Recognition of a Bacillaceae polyketide cyclase/dehydrase by a nanobody

The target was a polyketide cyclase/dehydrase from Bacillaceae, and the binder was a nanobody (VHH) of 119 residues.

Target sequence: MKFCFELLVNTSPEKVWKLYADVNRWYQWDSKLKKITLEGNFSIGSTGTIEVESQPLVPYEIVNVQENKSFCTKTTIPSFGEIYFNHEITKVYEKCTIKHTVELKDGKANEHSINLLKNLFSDVPKAVLSIKELVEN

Starting nanobody: QVQLVESGGGLVQPGGSLRLSCAASGFRFLFYDMYWVRQAPGKGPEWLSHMDALSGSTKYTDSVKGRFTISRDNAKNTLYLQMNSLKPDDTAVYYCVAVPIFNPDVKYWGQGTQVTVSS

Predicted starting complex, target first:
């Protein structure tokens, strides 16, 4: 199961990519972010830690990177499932769309896990809007 | 900051009842497995009960099963322990413990509330 938010942005894919490919720039568009690290390059298999507001520091892994197109991270909920945070840039003439997706894979869908995913998604539209404001000004 | 504040402890006679509360703040309560742990004088901690965040299932140690009931109110960010048929052996400091589902090696403890069962 997944939730996504998509927005048309008057910019090039490359401008958006610069905000994704340097994790230290995530503070500019993810208002809940308290701390982030990445071991090594922004590439598949690299791991780091992330701390968001009202949550402890947790590990994450980069599981997909396509320069100027998409990247995905994974966080594991031990003995339950995995949460995927996907970020897609699709070129549309001289503009692009940005789509952020939060997906629960291999976890049981029930009232509790649906509420968890909704809560994880709750800040996504604001983050996408913040990216739009950053790259258009 | 993660904060857990227990309340509802006190002095009660054998056979009596108490309801403990644990008010949580500074974290997204629905992302945490919640536990009740007690420690009697001169003894190690006893993990009494827990509530799984993602299934809502509950588990109890044999010493309290059938007498104690764990519950949570996600809207109020509060964990409860209903304690019935109290015995002198239930005398302890009671702690609530929060364990994040994303990183279960981390455990956050409250300050504890004293429960004393005596005639």
């Amino acid at each position: 199961m997944k939730f996504c938010f998509e927005l048309l942005v008057n910019t090039s894919p490359e401008k958006v990519w610069k905000l994704y490919a340097d994790v230290n720039r995530w503070y500019q568009w993810d208002s809940k972010l308290k701390k982030i690290t990445l071991e090594g390059n922004f590439s598949i298999g690299s791991t780091g830690t992330i701390e968001v507001e009202s949550q402890p520091l947790v590990p994450y892994e980069i599981v997909n990177v396509q320069e100027n197109k998409s990247f995905c991270t994974k966080t594991t909920i031990p003995s339950f499932g995995e949460i995927y945070f996907n970020h897609e840039i699709t070129k549309v003439y001289e503009k692009c769309t940005i789509k952020h997706t939060v997906e629960l894979k291999d976890g049981k869908a029930n009232e509790h896990s649906i509420n968890l995913l909704k809560n994880l998604f709750s800040d996504v539209p604001k983050a996408v809007l913040s990216i739009k404001e950053l790259v258009e000004n | 900051q993660v904060q857990l504040v227990e309340s509802g402890g006190g002095l009660v006679q054998p056979g009596g009842s108490l309801r403990l509360s644990c008010a949580a703040s500074g974290f997204r309560f629905l992302f945490y497995d919640m536990y009740w742990v007690r420690q009697a004088p001169g003894k190690g901690p006893e993990w009494l009960s827990h509530m799984d965040a993602l299934s809502g299932s509950t588990k109890y140690t044999d010493s309290v099963k059938g007498r104690f009931t764990i519950s949570r109110d996600n809207a109020k960010n509060t964990l409860y322990l209903q304690m019935n048929s109290l015995k002198p052996d239930d005398t302890a400091v009671y702690y609530c413990v929060a364990v994040p589902i994303f990183n279960p090696d981390v455990k956050y403890w409250g300050q504890g509330t004293q429960v004393t069962v005596s005639s």

The site comprised a loop and strand spanning target S54 to P59, a second stretch from T75 to I83, and a helical face from H112 to L120, with N110 just before it. It combined hydrophobic side chains with several amides. Numbering is sequential along each chain and follows no antibody scheme.

All structures described here, and all gains, losses and ties in binding, were computational estimates rather than measurements. Each variant was made from, and compared with, the best design so far, called the reference.

1. Following the mutation of N to D at position 103, in CDR3, the complex showed impaired predicted binding. The asparagine had only grazed target L57, and the variant could not be placed on the target with confidence. Since the two side chains are alike in shape, the added charge was a possible cause.

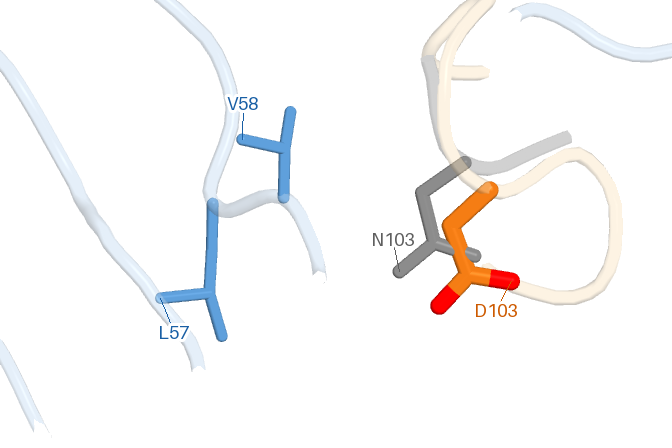
N to D at binder position 103 near target L57 and V58, with the old side chain gray, the new one orange and target residues blue. Here and below, any dashes link polar atoms that lie close in one sampled model; the text follows the consensus of the predictions, so the two can differ.

2. With Y to R at position 32, in CDR1, predicted affinity fell. The tyrosine had lain in marginal contact with target S54, Q55 and P56. No reliable complex emerged, so it was unclear whether the loss of the ring or the gain of a charge mattered.

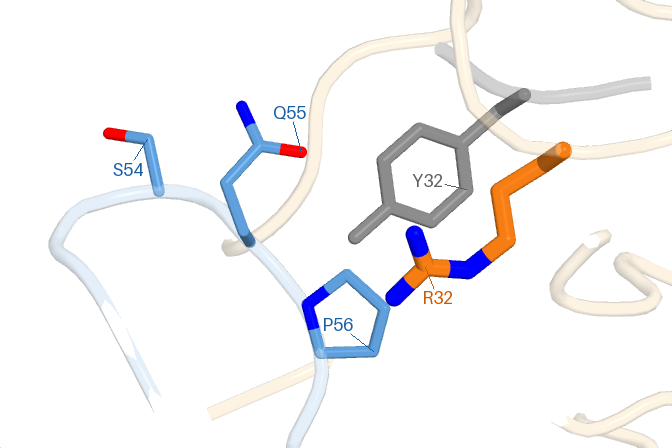
Y to R at binder position 32, with target S54, Q55 and P56.

3. The paired CDR1 mutations F to L at position 27 and F to V at position 31 were predicted to destabilize binding. Binder F27 had scarcely reached target S54, whereas F31 had rested against target Q55, L116, N119 and L120. Valine would cover less of that surface, but the variant's placement was uncertain and neither mutation was tested alone.

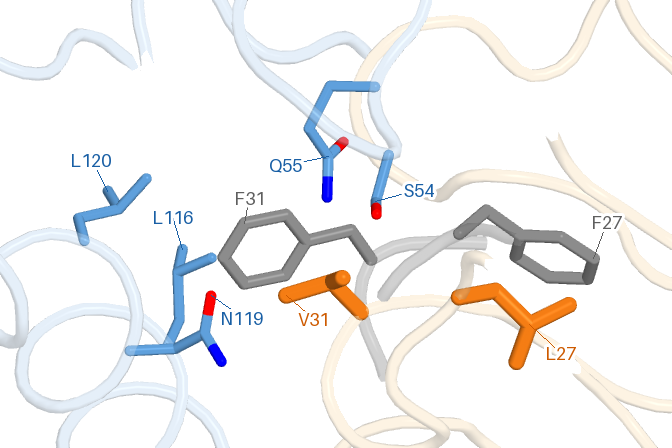
F to L at binder position 27 and F to V at position 31, with target S54, Q55, L116, N119 and L120.

4. For L to E at position 54, in CDR2, modelled binding was impaired. The leucine had packed against target I77, F80 and L116, while its backbone hydrogen-bonded to target N110. The variant had no dependable binding geometry, plausibly because a carboxylate is costly to bury among nonpolar groups.

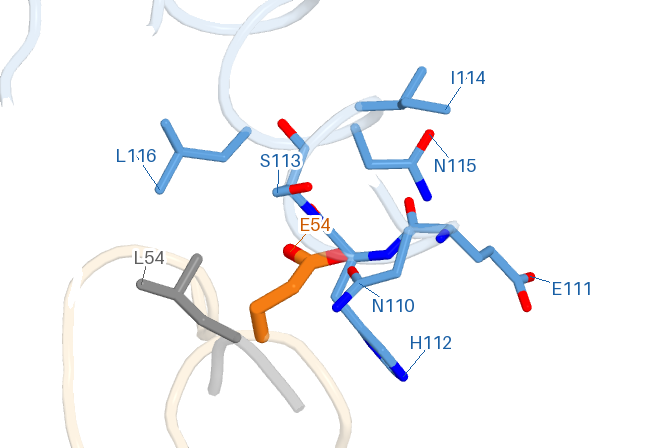
L to E at binder position 54, with the variant laid onto the earlier design's pose beside target N110 to L116.

5. After L to V at position 54, predicted binding was about unchanged. Valine kept target F80 and L116, lost I77, and exchanged the bond to N110 for a backbone bond with S113. Binder L30, F31 and F102 adjusted their contacts. The position apparently tolerated a smaller hydrophobe, although the reference kept leucine.

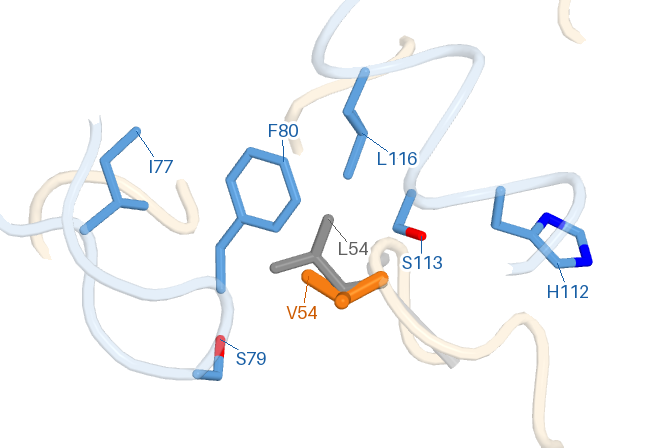
L to V at binder position 54, with target I77, F80, S113 and L116 among the residues drawn.

6. The mutation of P to Q at position 100, in CDR3, left predicted affinity level. Glutamine preserved the packing on target P56 and added a hydrogen bond to target Q55, while binder V106 also reached P56. The bond may merely have replaced bonds to water. The mutation was not retained.

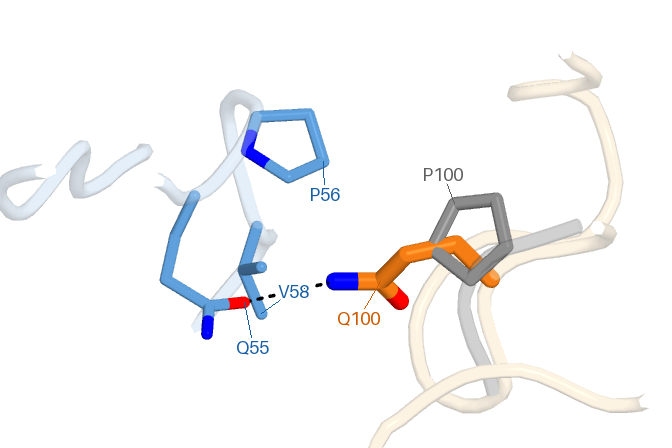
P to Q at binder position 100, with target Q55, P56 and V58.

7. Changing F to G at position 102, in CDR3, was computed to be destabilizing. The ring had contacted target V58, T75, I77 and L120, spanning strands and helix. Glycine offered no side chain to fill that space and probably loosened the loop, and no trustworthy complex was obtained.

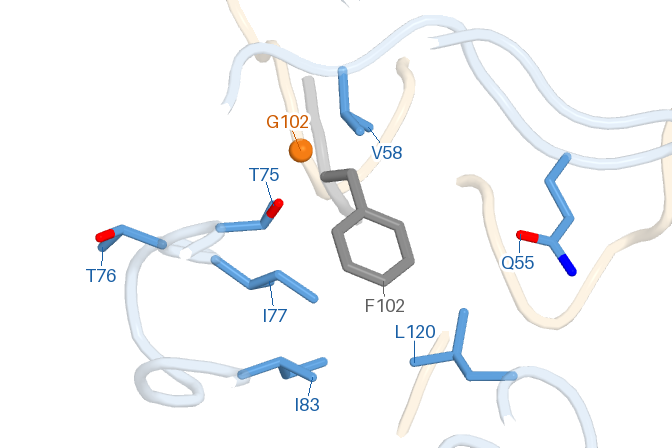
F to G at binder position 102, with target residues including V58, T75, I77 and L120.

8. For F to L at position 29, in CDR1, modelled binding was greatly improved. Neither residue made steady contact with the target. However, binder F31, Y32 and F102 all gained packing on target P56, while the salt bridge from binder R28 to target D123 disappeared. The effect was presumably indirect, with leucine letting the loop settle differently. This variant became the reference.

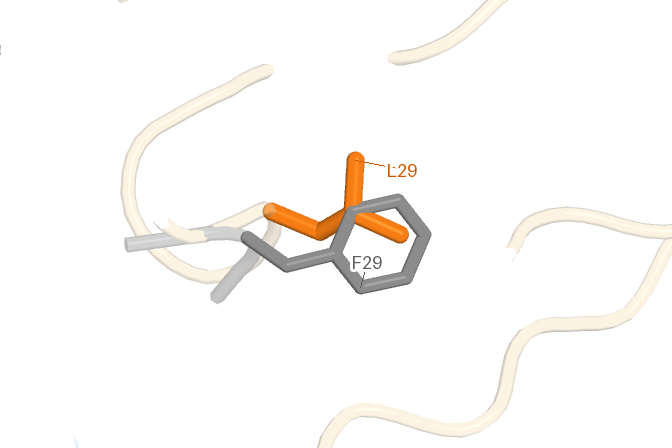
F to L at binder position 29, with no target residue close enough to be drawn.

9. Following I to V at position 101, in CDR3, the complex showed severely impaired predicted binding. Isoleucine had packed against target I77 and L116. Valine is only one carbon smaller, yet the variant could not be positioned with confidence, which suggested a demand for close fit.

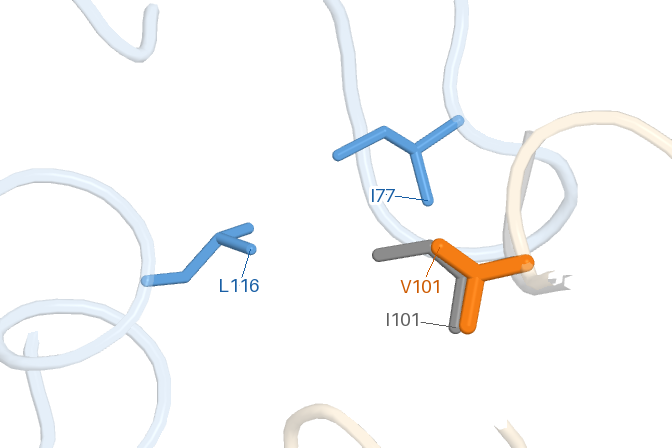
I to V at binder position 101, with target I77 and L116.

10. With L to E at position 30, in CDR1, predicted affinity dropped sharply. Leucine had lain against target L116 and N119 on the helix. The variant's arrangement was unresolved, but a charge beside L116 was a likely liability, as at binder position 54.

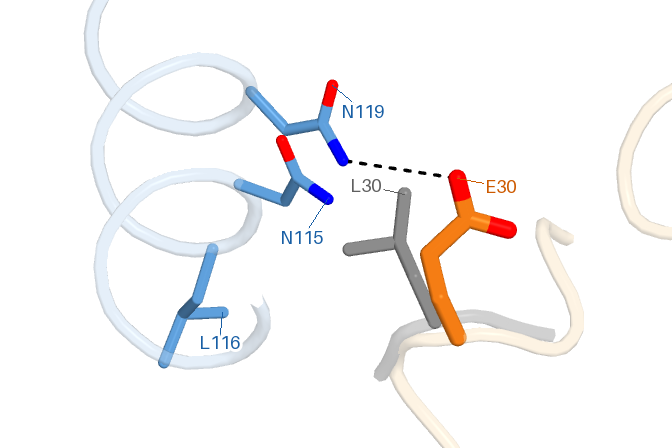
L to E at binder position 30, with target N115, L116 and N119.

11. Together, G to I at position 26 and R to K at position 28, both in CDR1, were predicted to stabilize binding. Isoleucine, like glycine, only brushed target S54. Lysine kept the backbone bond to S54 and the hydrogen bond to target N119, but packed on S54 instead of N119. Binder F27 now settled against target S54, Q55 and P56, while F102 lost a contact with target I83. The newly engaged ring offered an explanation, though neither mutation could be credited alone. Both entered the reference.

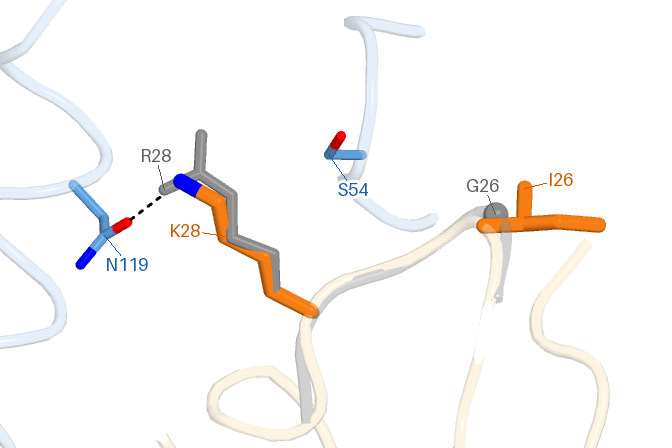
G to I at binder position 26 and R to K at position 28, with target S54 and N119.

12. For F to Y at position 27 with S to I at position 55, modelled binding was essentially unaltered. Tyrosine preserved the ring's packing and added a hydrogen bond to target E51. In CDR2, serine had skimmed target N110 and H112, whereas isoleucine packed on F80. These additions brought no evident net benefit, and neither was kept.

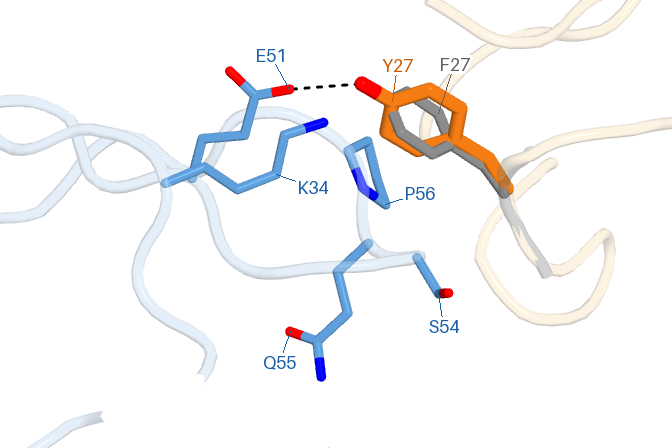
F to Y at binder position 27, with target K34, E51, S54, Q55 and P56.

13. After N to T at position 103, the complex showed improved predicted binding. Asparagine had no persistent target contact in the reference, whereas threonine packed on target P59. Its methyl group plausibly suited the proline ring, without the charge that aspartate had brought to this position. The variant became the reference.

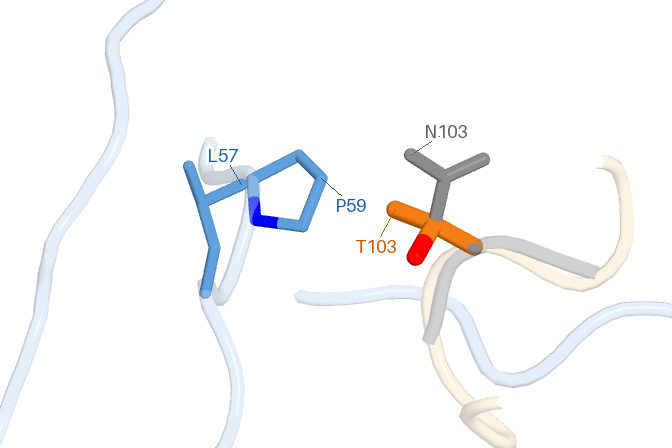
N to T at binder position 103, with target L57 and P59.

14. With I to G at position 26 and S to G at position 55, predicted affinity declined. Both positions had touched the target only lightly and still did, but binder F27 lost its packing on target S54, Q55 and P56. This agreed with a role for binder I26 in positioning F27, although a contribution from the second glycine could not be excluded.

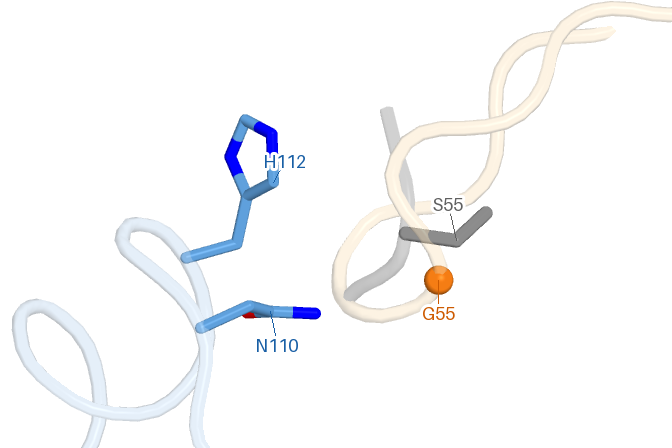
S to G at binder position 55, with target N110 and H112.

15. The combination of F to Y at position 27 and P to F at position 104 was computed to be strongly destabilizing. Tyrosine kept its packing and hydrogen-bonded to target K34 and E51, and the backbone of binder I26 bonded to target S54. In CDR3, proline had rested on target P78, but phenylalanine lay on P59, which binder T103 ceased to contact. Because tyrosine had been tolerated in variant 12, disruption of CDR3 was the likelier cause, though it was not isolated.

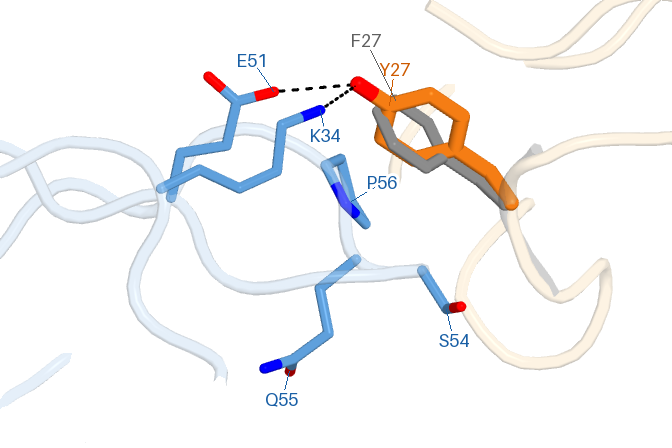
F to Y at binder position 27, with target K34, E51, S54, Q55 and P56.

16. For D to P at position 52, in CDR2, modelled binding stayed much the same. Neither residue held a steady target contact. Binder K28 lost its hydrogen bond to target N119, apparently at little cost, and the reference stood.

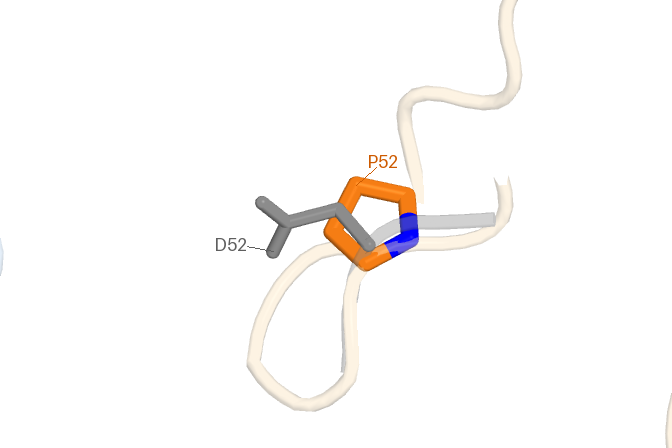
D to P at binder position 52, with no target residue close enough to be drawn.

17. Following K to R at position 28 and L to F at position 29, the complex showed markedly impaired predicted binding. Arginine regained the salt bridge to target D123 and contacted Q55 and N119, but lacked the backbone bond to S54. Position 29 remained out of contact. Binder F27 and F31 lost target P56, and F31 also lost Q55, despite new contacts elsewhere with N115, N119 and I83. The two reversions were not separated, but the pattern mirrored variant 8 and suggested that packing around P56 outweighed the salt bridge.

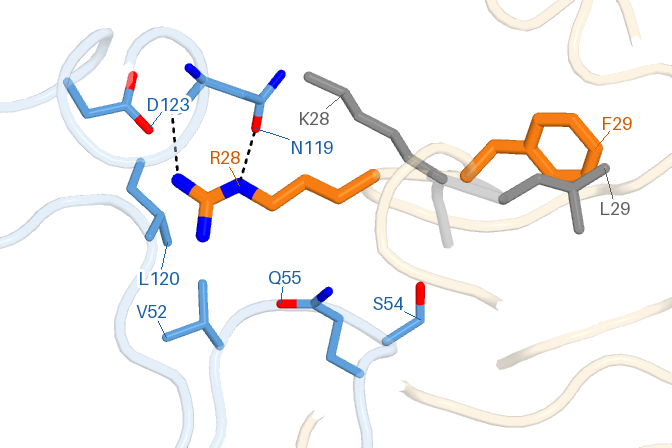
K to R at binder position 28 and L to F at position 29, with target residues including S54, Q55, N119 and D123.

18. The mutation of V to L at position 106, in CDR3, left predicted affinity about flat. Neither side chain engaged the target steadily, so the added carbon had no evident partner. It was not retained.

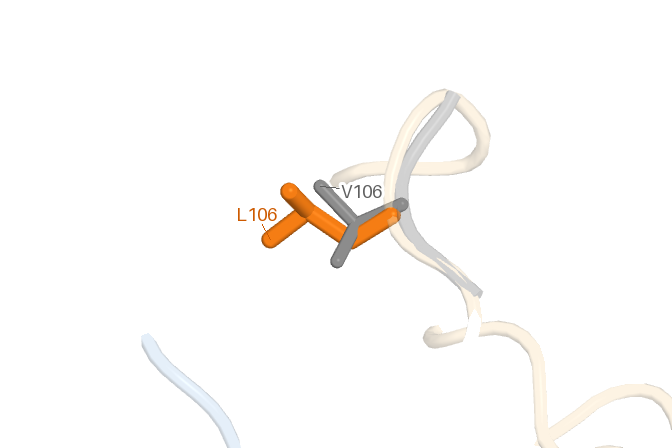
V to L at binder position 106, with no target residue close enough to be drawn.

The best design was variant 13, which carried G to I at position 26, R to K at position 28, F to L at position 29 and N to T at position 103. Its interface was modelled with confidence, and its predicted binding was far better than that of the starting nanobody.

Final nanobody: QVQLVESGGGLVQPGGSLRLSCAASIFKLLFYDMYWVRQAPGKGPEWLSHMDALSGSTKYTDSVKGRFTISRDNAKNTLYLQMNSLKPDDTAVYYCVAVPIFTPDVKYWGQGTQVTVSS

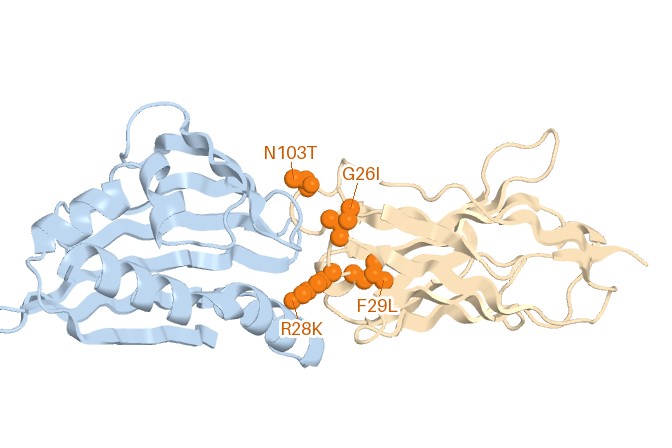
The final complex, with the target pale blue, the binder pale orange and the side chains that differ from the start as orange spheres.

Overall, the predictions favored close hydrophobic coverage of target I77, F80, L116 and L120. This came from aliphatic side chains at binder positions 30 and 54, isoleucine specifically at 101, and aromatic rings at 31 and 102. They also favored gathering binder F27, F31, Y32 and F102 around target P56, apparently supported by binder L29 and perhaps I26, with the backbone of K28 bonded to target S54. At the edge, binder T103 and P104 suited target P59 and P78.

The predictions disfavored acidic residues at binder positions 30, 54 and 103, arginine at 32, smaller side chains at 101 and 102, phenylalanine at 29, and probably a bulky ring at 104. Additional hydrogen bonds or a salt bridge at the rim brought no predicted net gain in the variants that formed them.